Mutating a minibinder against a bacterial DUF1854 protein

The target is a bacterial DUF1854 domain-containing protein.

Target sequence: MTYSPLPSPISASWYRSCEVASLHYESNAVIVDLVDDDGRKWRLRFTDIQACKVTAEECAVDIIDQLPQAAGIFVTEGSDWLKALGKGQIPFLDKSKHFVVPSYDEVVEVVAWNLEVELLDRVDELNDRRGTPADGVEVG

Starting binder: MDDDVKTVEFELTSSSSLSLSLRLRRDPDDDWAPVDMELVKLYDDDDGEVIHRIRLIWAPARDRRRRRR

The predicted pose of the binder on its target:
């Protein structure tokens, strides 16, 4: 399998220069908050996920040694992990991509249909929703 | 048999709203460090209900103390 950098504005000067600030799973999404070389915080939202894996960097040497360049996010081609997942009870893998997010301490891998990248600033309290939880229900 | 790791695998059923942190967190007092966490969504054959299979792997903590930036 091979790794291709996903074009993004995330600044990465070397193969593991970004840092994972948080990593959460929510039912159908994986959310990674990532700090880049310029100190900017990014939210990676992977949606319609089928699998997620986090590996300590000292145990992910094969992946790190195969990255073709420094970048924040990669997509695989010919993924062995996807092939292994496809032999199980996991539907919809023909729409899935195997994303790789290398970082200083760990490598995050996500099998998902979609990825959105959002620049965060230090203003998370500016989302003034009066503290009411958003359950994600959107009516028409 | 010759691998110096601990592995735990389990499934959570009936949880369409599962929410959890996936960070590999090490207790500095523990001789074992988490090194791998895998979550896979499966679908029950009978009703299509989501099942989460989670696998956790730990290894001896020696290498975690020598990480570089």
């Amino acid at each position: 399998m091979t790794y291709s950098p996903l074009p993004s504005p995330i600044s990465a000067s070397w193969y593991r220069s970004c840092e994972v600030a948080s990593l959460h799973y929510e039912s159908n999404a994986v959310i990674v908050d990532l700090v880049d070389d310029d100190g900017r915080k990014w939210r990676l939202r992977f949606t319609d996920i089928q699998a997620c894996k986090v590996t300590a960097e000292e145990c992910a040497v094969d992946i790190i040694d195969q990255l073709p360049q420094a970048a924040g996010i990669f997509v695989t081609e010919g993924s062995d992990w996807l092939k292994a997942l496809g032999k199980g009870q996991i539907p919809f893998l023909d729409k899935s991509k195997h994303f790789v997010v290398p970082s200083y301490d760990e490598v995050v891998e996500v099998v998902a249909w979609n990825l959105e990248v959002e620049l965060l600033d230090r203003v998370d309290e500016l989302n003034d929703r009066r503290g009411t939880p958003a359950d994600g229900v959107e009516v028409g | 048999m010759d691998d110096d790791v601990k592995t735990v695998e389990f499934e959570l059923t009936s949880s369409s709203s599962l929410s959890l942190s996936l960070r590999l967190r090490r207790d500095p007092d523990d001789d074992w460090a988490p090194v791998d966490m895998e979550l896979v969504k499966l679908y029950d054959d009978d009703d299509g209900e989501v099942i989460h299979r989670i696998r956790l792997i730990w290894a001896p903590a020696r290498d975690r103390r020598r990480r570089r930036r």

All structures and binding effects described here come from computational prediction, not laboratory tests.

The binder with methionine in place of Glu38 and asparagine in place of Leu39 is predicted to be a far weaker hit than the running best, here the starting design. Both positions lie on a binder strand, where Glu38 contacts the target's Lys53 and hydrogen-bonds to its Trp81, while Leu39 packs against its Tyr25. The variant has no reliable pose, perhaps because it swaps the polar and hydrophobic characters of these neighbors.

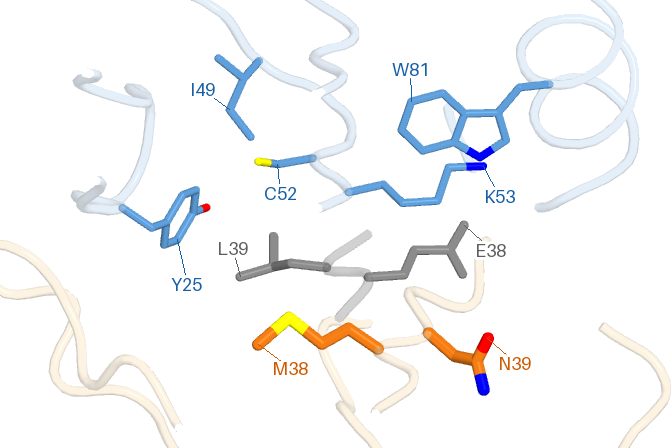
Binder Met38 and Asn39 laid onto the earlier pose near target Tyr25, Lys53 and Trp81, with old side chains gray, new ones orange and target residues blue. Only one of the repeated predictions is pictured each time, with dashes for its possible hydrogen bonds; the description keeps to bonds found in a majority of the models.

With arginine in place of Tyr43 and glutamate in place of Arg64, the predicted affinity class is essentially unaltered. Tyr43 only grazes the target, while Arg64, in the binder's tail, forms a salt bridge with target Glu58. Neither replacement holds a steady contact, so that bridge appears dispensable here. The running best stays.

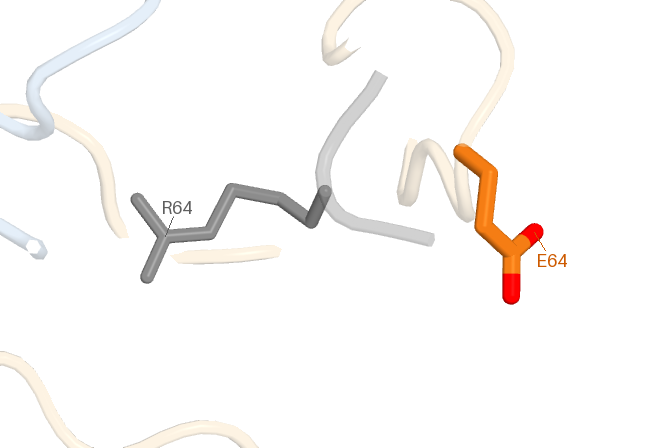
Glutamate in place of binder Arg64, with the old binder laid onto the new pose and no target residue close enough to draw.

Introduced into the running best, aspartate in place of Ser21 and isoleucine in place of Lys41 produce a predicted gain in binding. Position 21 brushes the target before and after. Lys41 hydrogen-bonds to the target's Asn28 and the backbone of its Ile49; Ile41 instead packs against target Tyr25 and Ile49, keeping the packing and backbone pairing with Gln50. A branched hydrophobic residue plausibly suits this patch, though the mutations are not tested separately. The pose also shifts, and binder Arg26 gains a salt bridge to target Glu58. This variant becomes the running best.

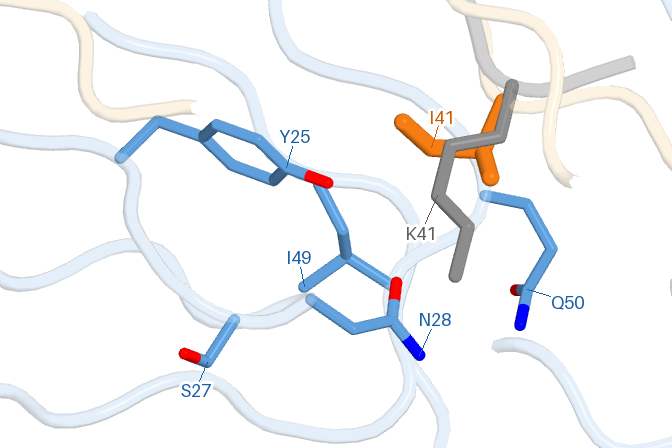
Isoleucine in place of binder Lys41, near target Tyr25, Asn28, Ile49 and Gln50.

With tyrosine in place of Leu22 and phenylalanine in place of Leu24, the modelled association seems to deteriorate sharply. In this binder loop, Leu22 rests on the target's Leu23 and Tyr25, and Leu24 on its Val54, Thr55 and Ala56. No dependable pose emerges, possibly because one or both rings are too bulky.

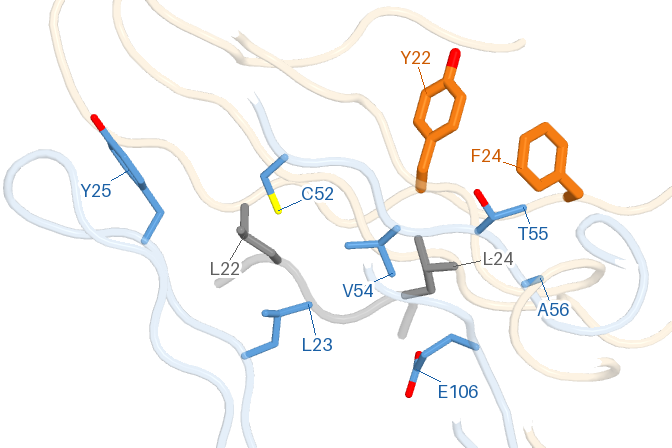
Binder Tyr22 and Phe24 laid onto the earlier pose near target Leu23, Tyr25, Val54 and Ala56.

For the variant with valine in place of Leu22 and lysine in place of Arg23, predicted binding parallels the running best. Val22 keeps the backbone bond and packing with target Leu23 but trades Tyr25 for Val54. Lys23 loses the arginine's contacts, including a backbone bond to target Val20 and a salt bridge to Glu106. The pose shifts, and new contacts such as binder Asp21 with target His24 may compensate. Neither mutation is kept.

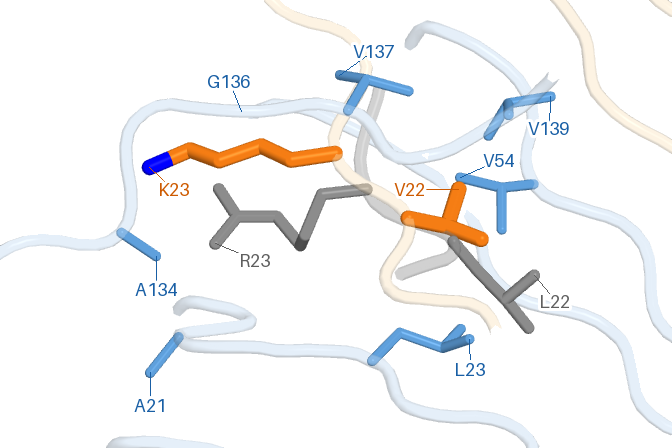
Binder Val22 and Lys23 near target Ala21, Leu23 and Val54.

Following valine in place of Leu22 and isoleucine in place of Arg23, predicted affinity turns out lower. Only position 23 differs from the previous variant, so lysine fares better there than isoleucine. Neither touches the target steadily, leaving the contacts unable to explain the gap, though a positive charge may help near target Glu106.

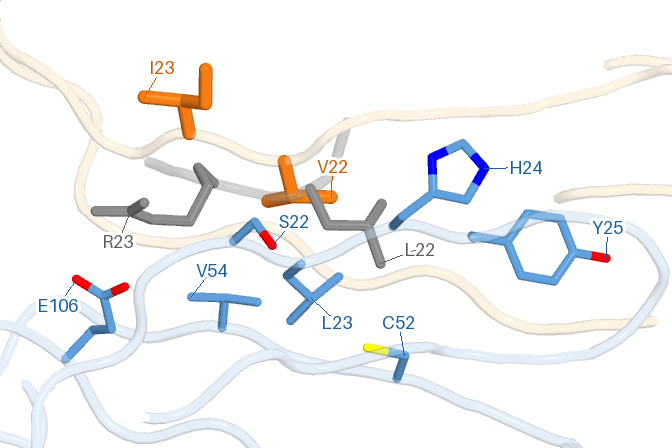
Binder Val22 and Ile23 near target Leu23, Tyr25, Val54 and Glu106.

The binder with valine in place of Met37 and isoleucine in place of Arg67 is predicted to be a comparable hit to the running best. Val37 preserves both backbone pairing and packing with target Val54, as might be expected of a residue that favors strands. In the tail, Arg67 has no steady partner and Ile67 merely skims target Glu58. The running best is unchanged.

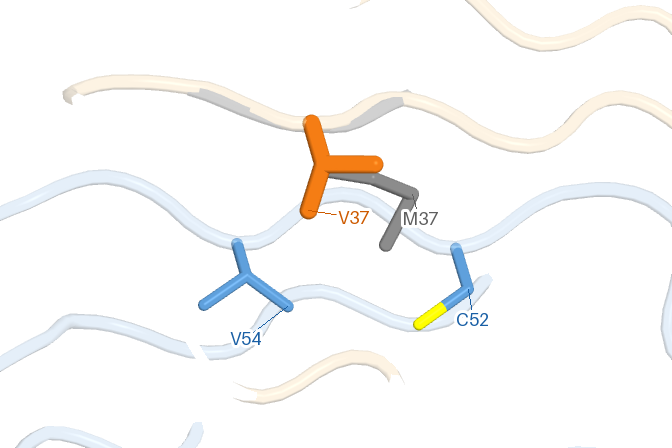
Valine in place of binder Met37, near target Cys52 and Val54.

With glutamate in place of Leu22 and lysine in place of Arg67, the predicted affinity class is severely compromised. The model cannot place the binder with confidence. The tail mutation is conservative, so the likelier cause is a charge where Leu22 meets the target's hydrophobic Leu23 and Tyr25.

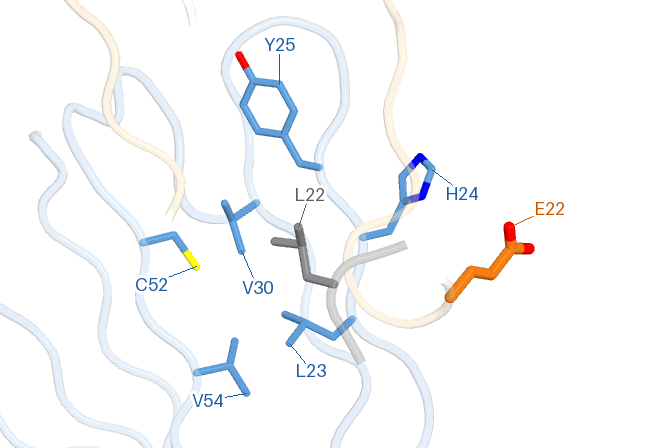
Binder Glu22 laid onto the earlier pose near target Leu23, Tyr25 and Val54.

Introduced into the running best, phenylalanine in place of Tyr43 and methionine in place of Arg68 produce a large predicted loss in binding, with no reliable pose. Tyr43 now packs on target Pro91 and Phe92, which phenylalanine should also manage, and Arg68 has no steady partner. The contacts do not explain this result.

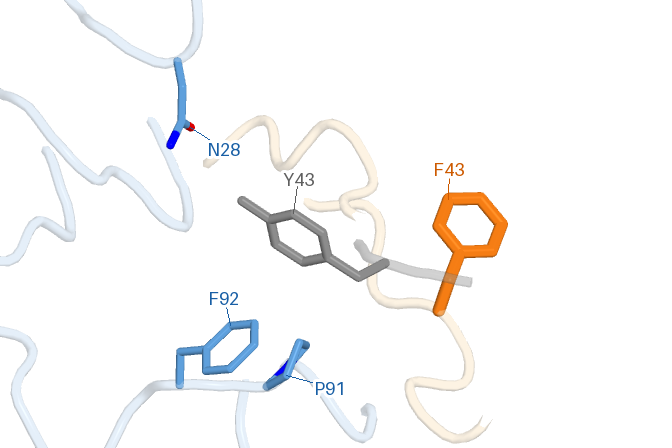
Binder Phe43 laid onto the earlier pose near target Asn28, Pro91 and Phe92.

With methionine in place of Leu24 and tyrosine in place of Ile41, the modelled association seems to deteriorate greatly, and the pose becomes uncertain. Tyrosine may be too large for Ile41's place among target Tyr25, Ile49 and Gln50, or flexible methionine may fit poorly where Leu24 covers target Val54 to Ala56.

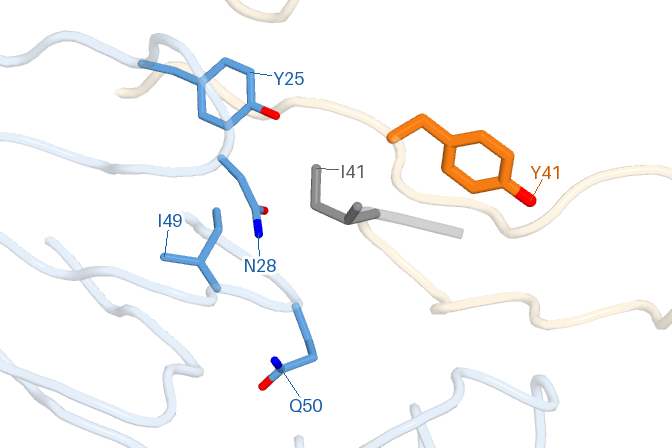
Binder Tyr41 laid onto the earlier pose near target Tyr25, Ile49 and Gln50.

For the variant with arginine in place of both Leu18 and His52, predicted binding underperforms the running best by a wide margin. Leu18, in a loop, makes only glancing contact, but the binder's strand residue His52 both packs on and hydrogen-bonds to target Tyr25. No convincing pose remains; long, charged side chains may disrupt the packing around that ring.

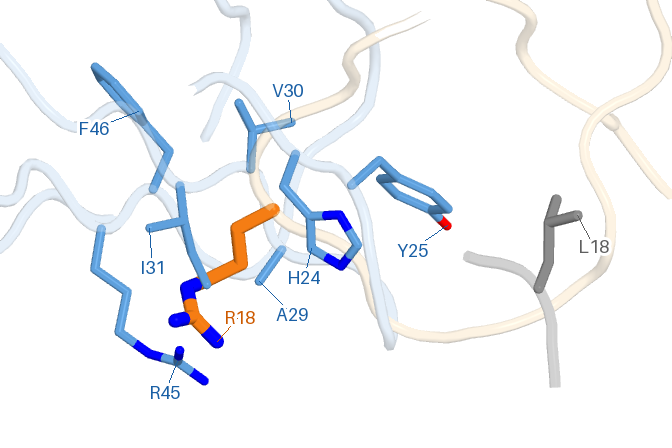
Binder Arg18 laid onto the earlier pose near target His24, Tyr25 and Arg45.

Following methionine in place of Val35 and threonine in place of Arg67, predicted affinity turns out much lower, without a trustworthy pose. Val35 pairs its backbone with target Ala56 and packs on Ala56 and Cys59, whereas Arg67 has no stable contact. A longer side chain may crowd this end of the strand, although the tail mutation could contribute.

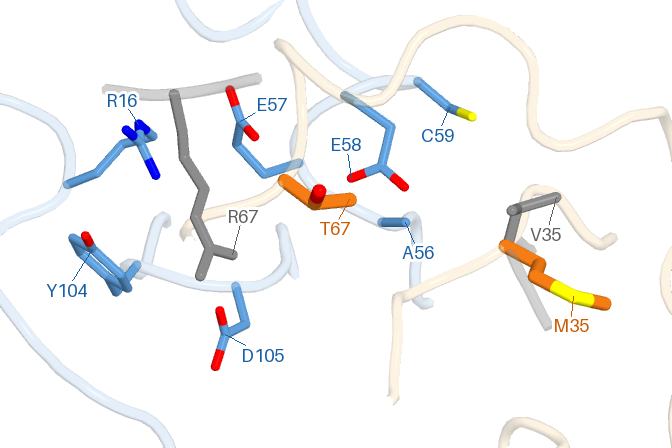
Binder Met35 and Thr67 laid onto the earlier pose near target Ala56, Glu58 and Cys59.

The binder with isoleucine in place of Leu20 and serine in place of Leu22 is predicted to be a weaker hit than the running best. Ile20 retains strand pairing and packing with target Tyr25 but loses a hydrogen bond to His24. Ser22 keeps its backbone bond to target Leu23 yet no longer packs on Leu23 or Tyr25. Backbone pairing probably cannot make up for the lost hydrophobic contact.

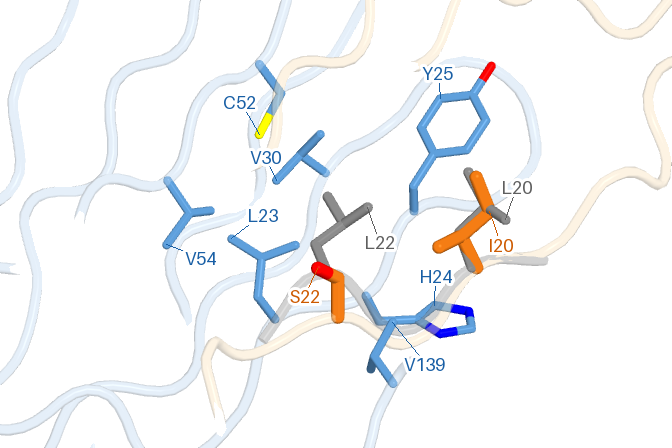
Binder Ile20 and Ser22 near target Leu23, His24 and Tyr25.

With glutamine in place of Arg66 and isoleucine in place of Arg67, the predicted affinity class is heavily compromised, and no firm pose is found. Neither arginine has a steady partner, so the contacts offer no explanation. Ile67 is tolerated alongside Val37, which suggests Gln66 or the combined loss of positive charge facing an acidic surface.

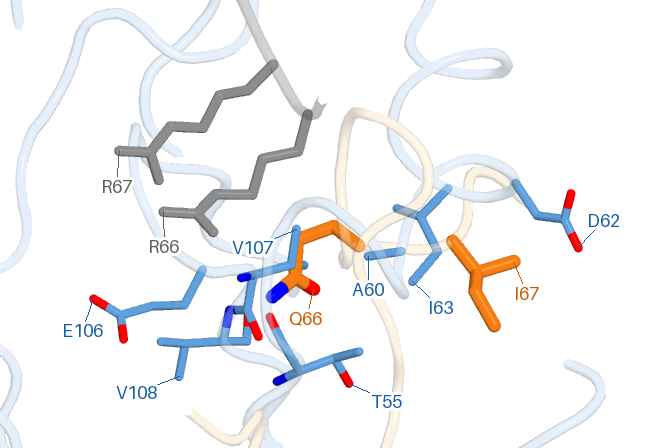
Binder Gln66 and Ile67 laid onto the earlier pose near target Asp62, Ile63 and Glu106.

Introduced into the running best, methionine in place of Leu22 and serine in place of Ile41 produce a steep predicted loss in binding, leaving the pose unresolved. Both original residues pack on target Tyr25. Serine is probably too small and polar to stand in for Ile41, though methionine may also fit poorly.

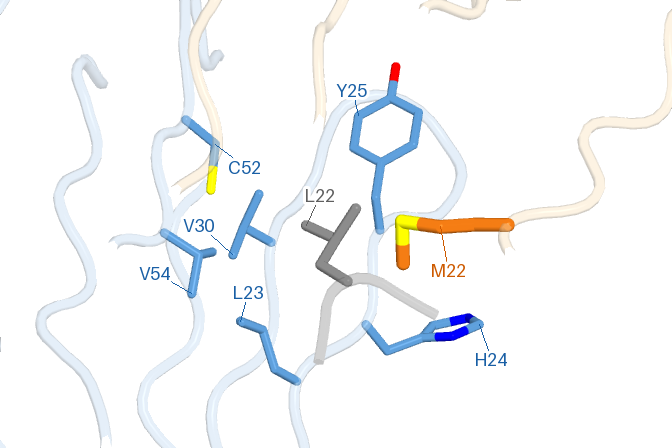
Binder Met22 laid onto the earlier pose near target Leu23, Tyr25 and Val54.

With serine in place of Asp36 and isoleucine in place of Val40, the modelled association seems to improve. Position 36 stays in light contact with target Val54 and Thr55. Ile40 keeps valine's packing on target Leu85 but loses Ile90. Elsewhere, binder Arg26, Glu38 and Arg64 gain contacts with target Asp105, Lys53 and Cys59, respectively, while Val35 and Met37 lose some packing. Removing a negative charge near an acidic region may help, as may a larger hydrophobic side chain, but neither is isolated. This variant becomes the running best.

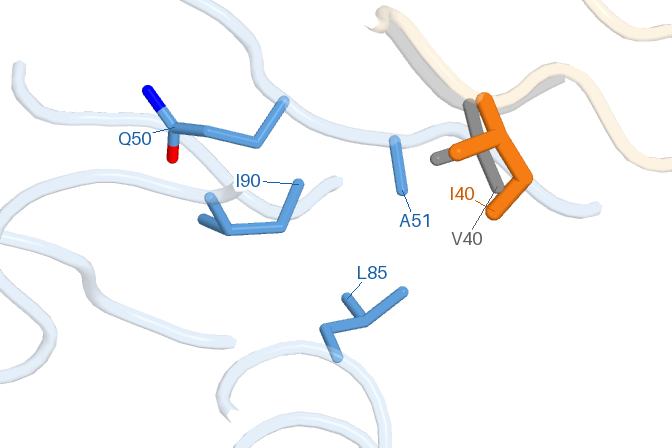
Isoleucine in place of binder Val40, near target Ala51, Leu85 and Ile90.

For the variant with glycine in place of Met1 and aspartate in place of Ser14, predicted binding parallels the running best. Neither loop position engages the target steadily before or after, which fits the neutral result. Neither mutation is kept.

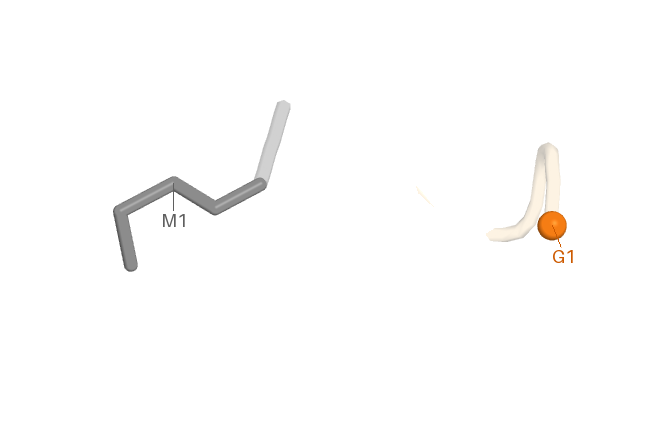
Glycine in place of binder Met1, with the old binder laid onto the new pose and no target residue near enough to show.

Following methionine in place of Leu39 and threonine in place of Ile40, predicted affinity turns out lower. Met39 preserves packing on target Tyr25 and backbone pairing with Cys52, but Thr40 only brushes the target Leu85 that isoleucine packs against. The smaller, more polar threonine is therefore the likelier cause.

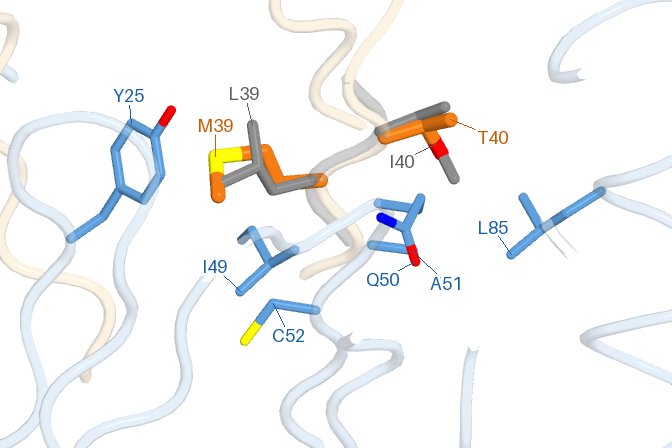
Binder Met39 and Thr40 near target Tyr25, Cys52 and Leu85.

The best design overall carries Asp21, Ser36, Ile40 and Ile41. It has a confidently modelled interface and is predicted to bind better than the starting design.

Final binder: MDDDVKTVEFELTSSSSLSLDLRLRRDPDDDWAPVSMELIILYDDDDGEVIHRIRLIWAPARDRRRRRR

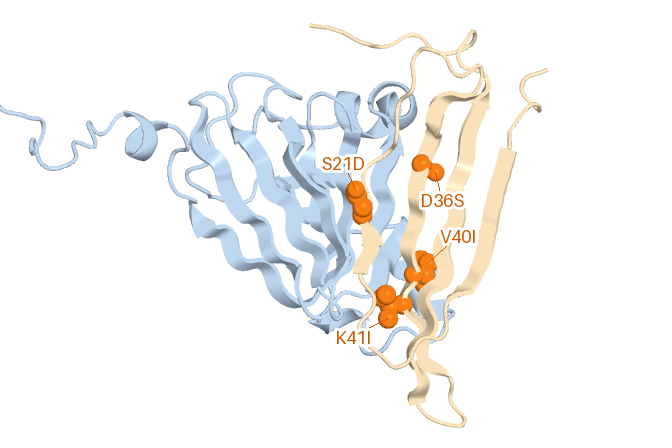
The final complex, with the target pale blue, the binder pale orange and side chains that differ from the start as orange spheres.

The predictions favor a binder that pairs backbones with the target's strands: binder positions 35, 37, 39 and 41 with target Ala56, Val54, Cys52 and Gln50, and positions 20 and 22 with target Tyr25 and Leu23. Target Tyr25 is the hub, surrounded by binder Leu20, Leu22, Leu39, Ile41 and His52. Aliphatic side chains of moderate size are favored at binder positions 22, 24, 35, 39, 40 and 41, with valine tolerated at 22 and 37.

Around that core, the models favor keeping binder Glu38 against target Lys53 and Trp81, a positive residue at binder position 23, and arginines at 26 and in the tail facing target Glu57, Glu58, Asp65 and Asp105, although individual salt bridges can be spared. They argue against aromatics at binder positions 22, 24 and 41, charged or small polar residues in the hydrophobic contacts, and stripping several charges from the tail. Since every variant carries paired mutations, most of these single-position preferences remain inferences.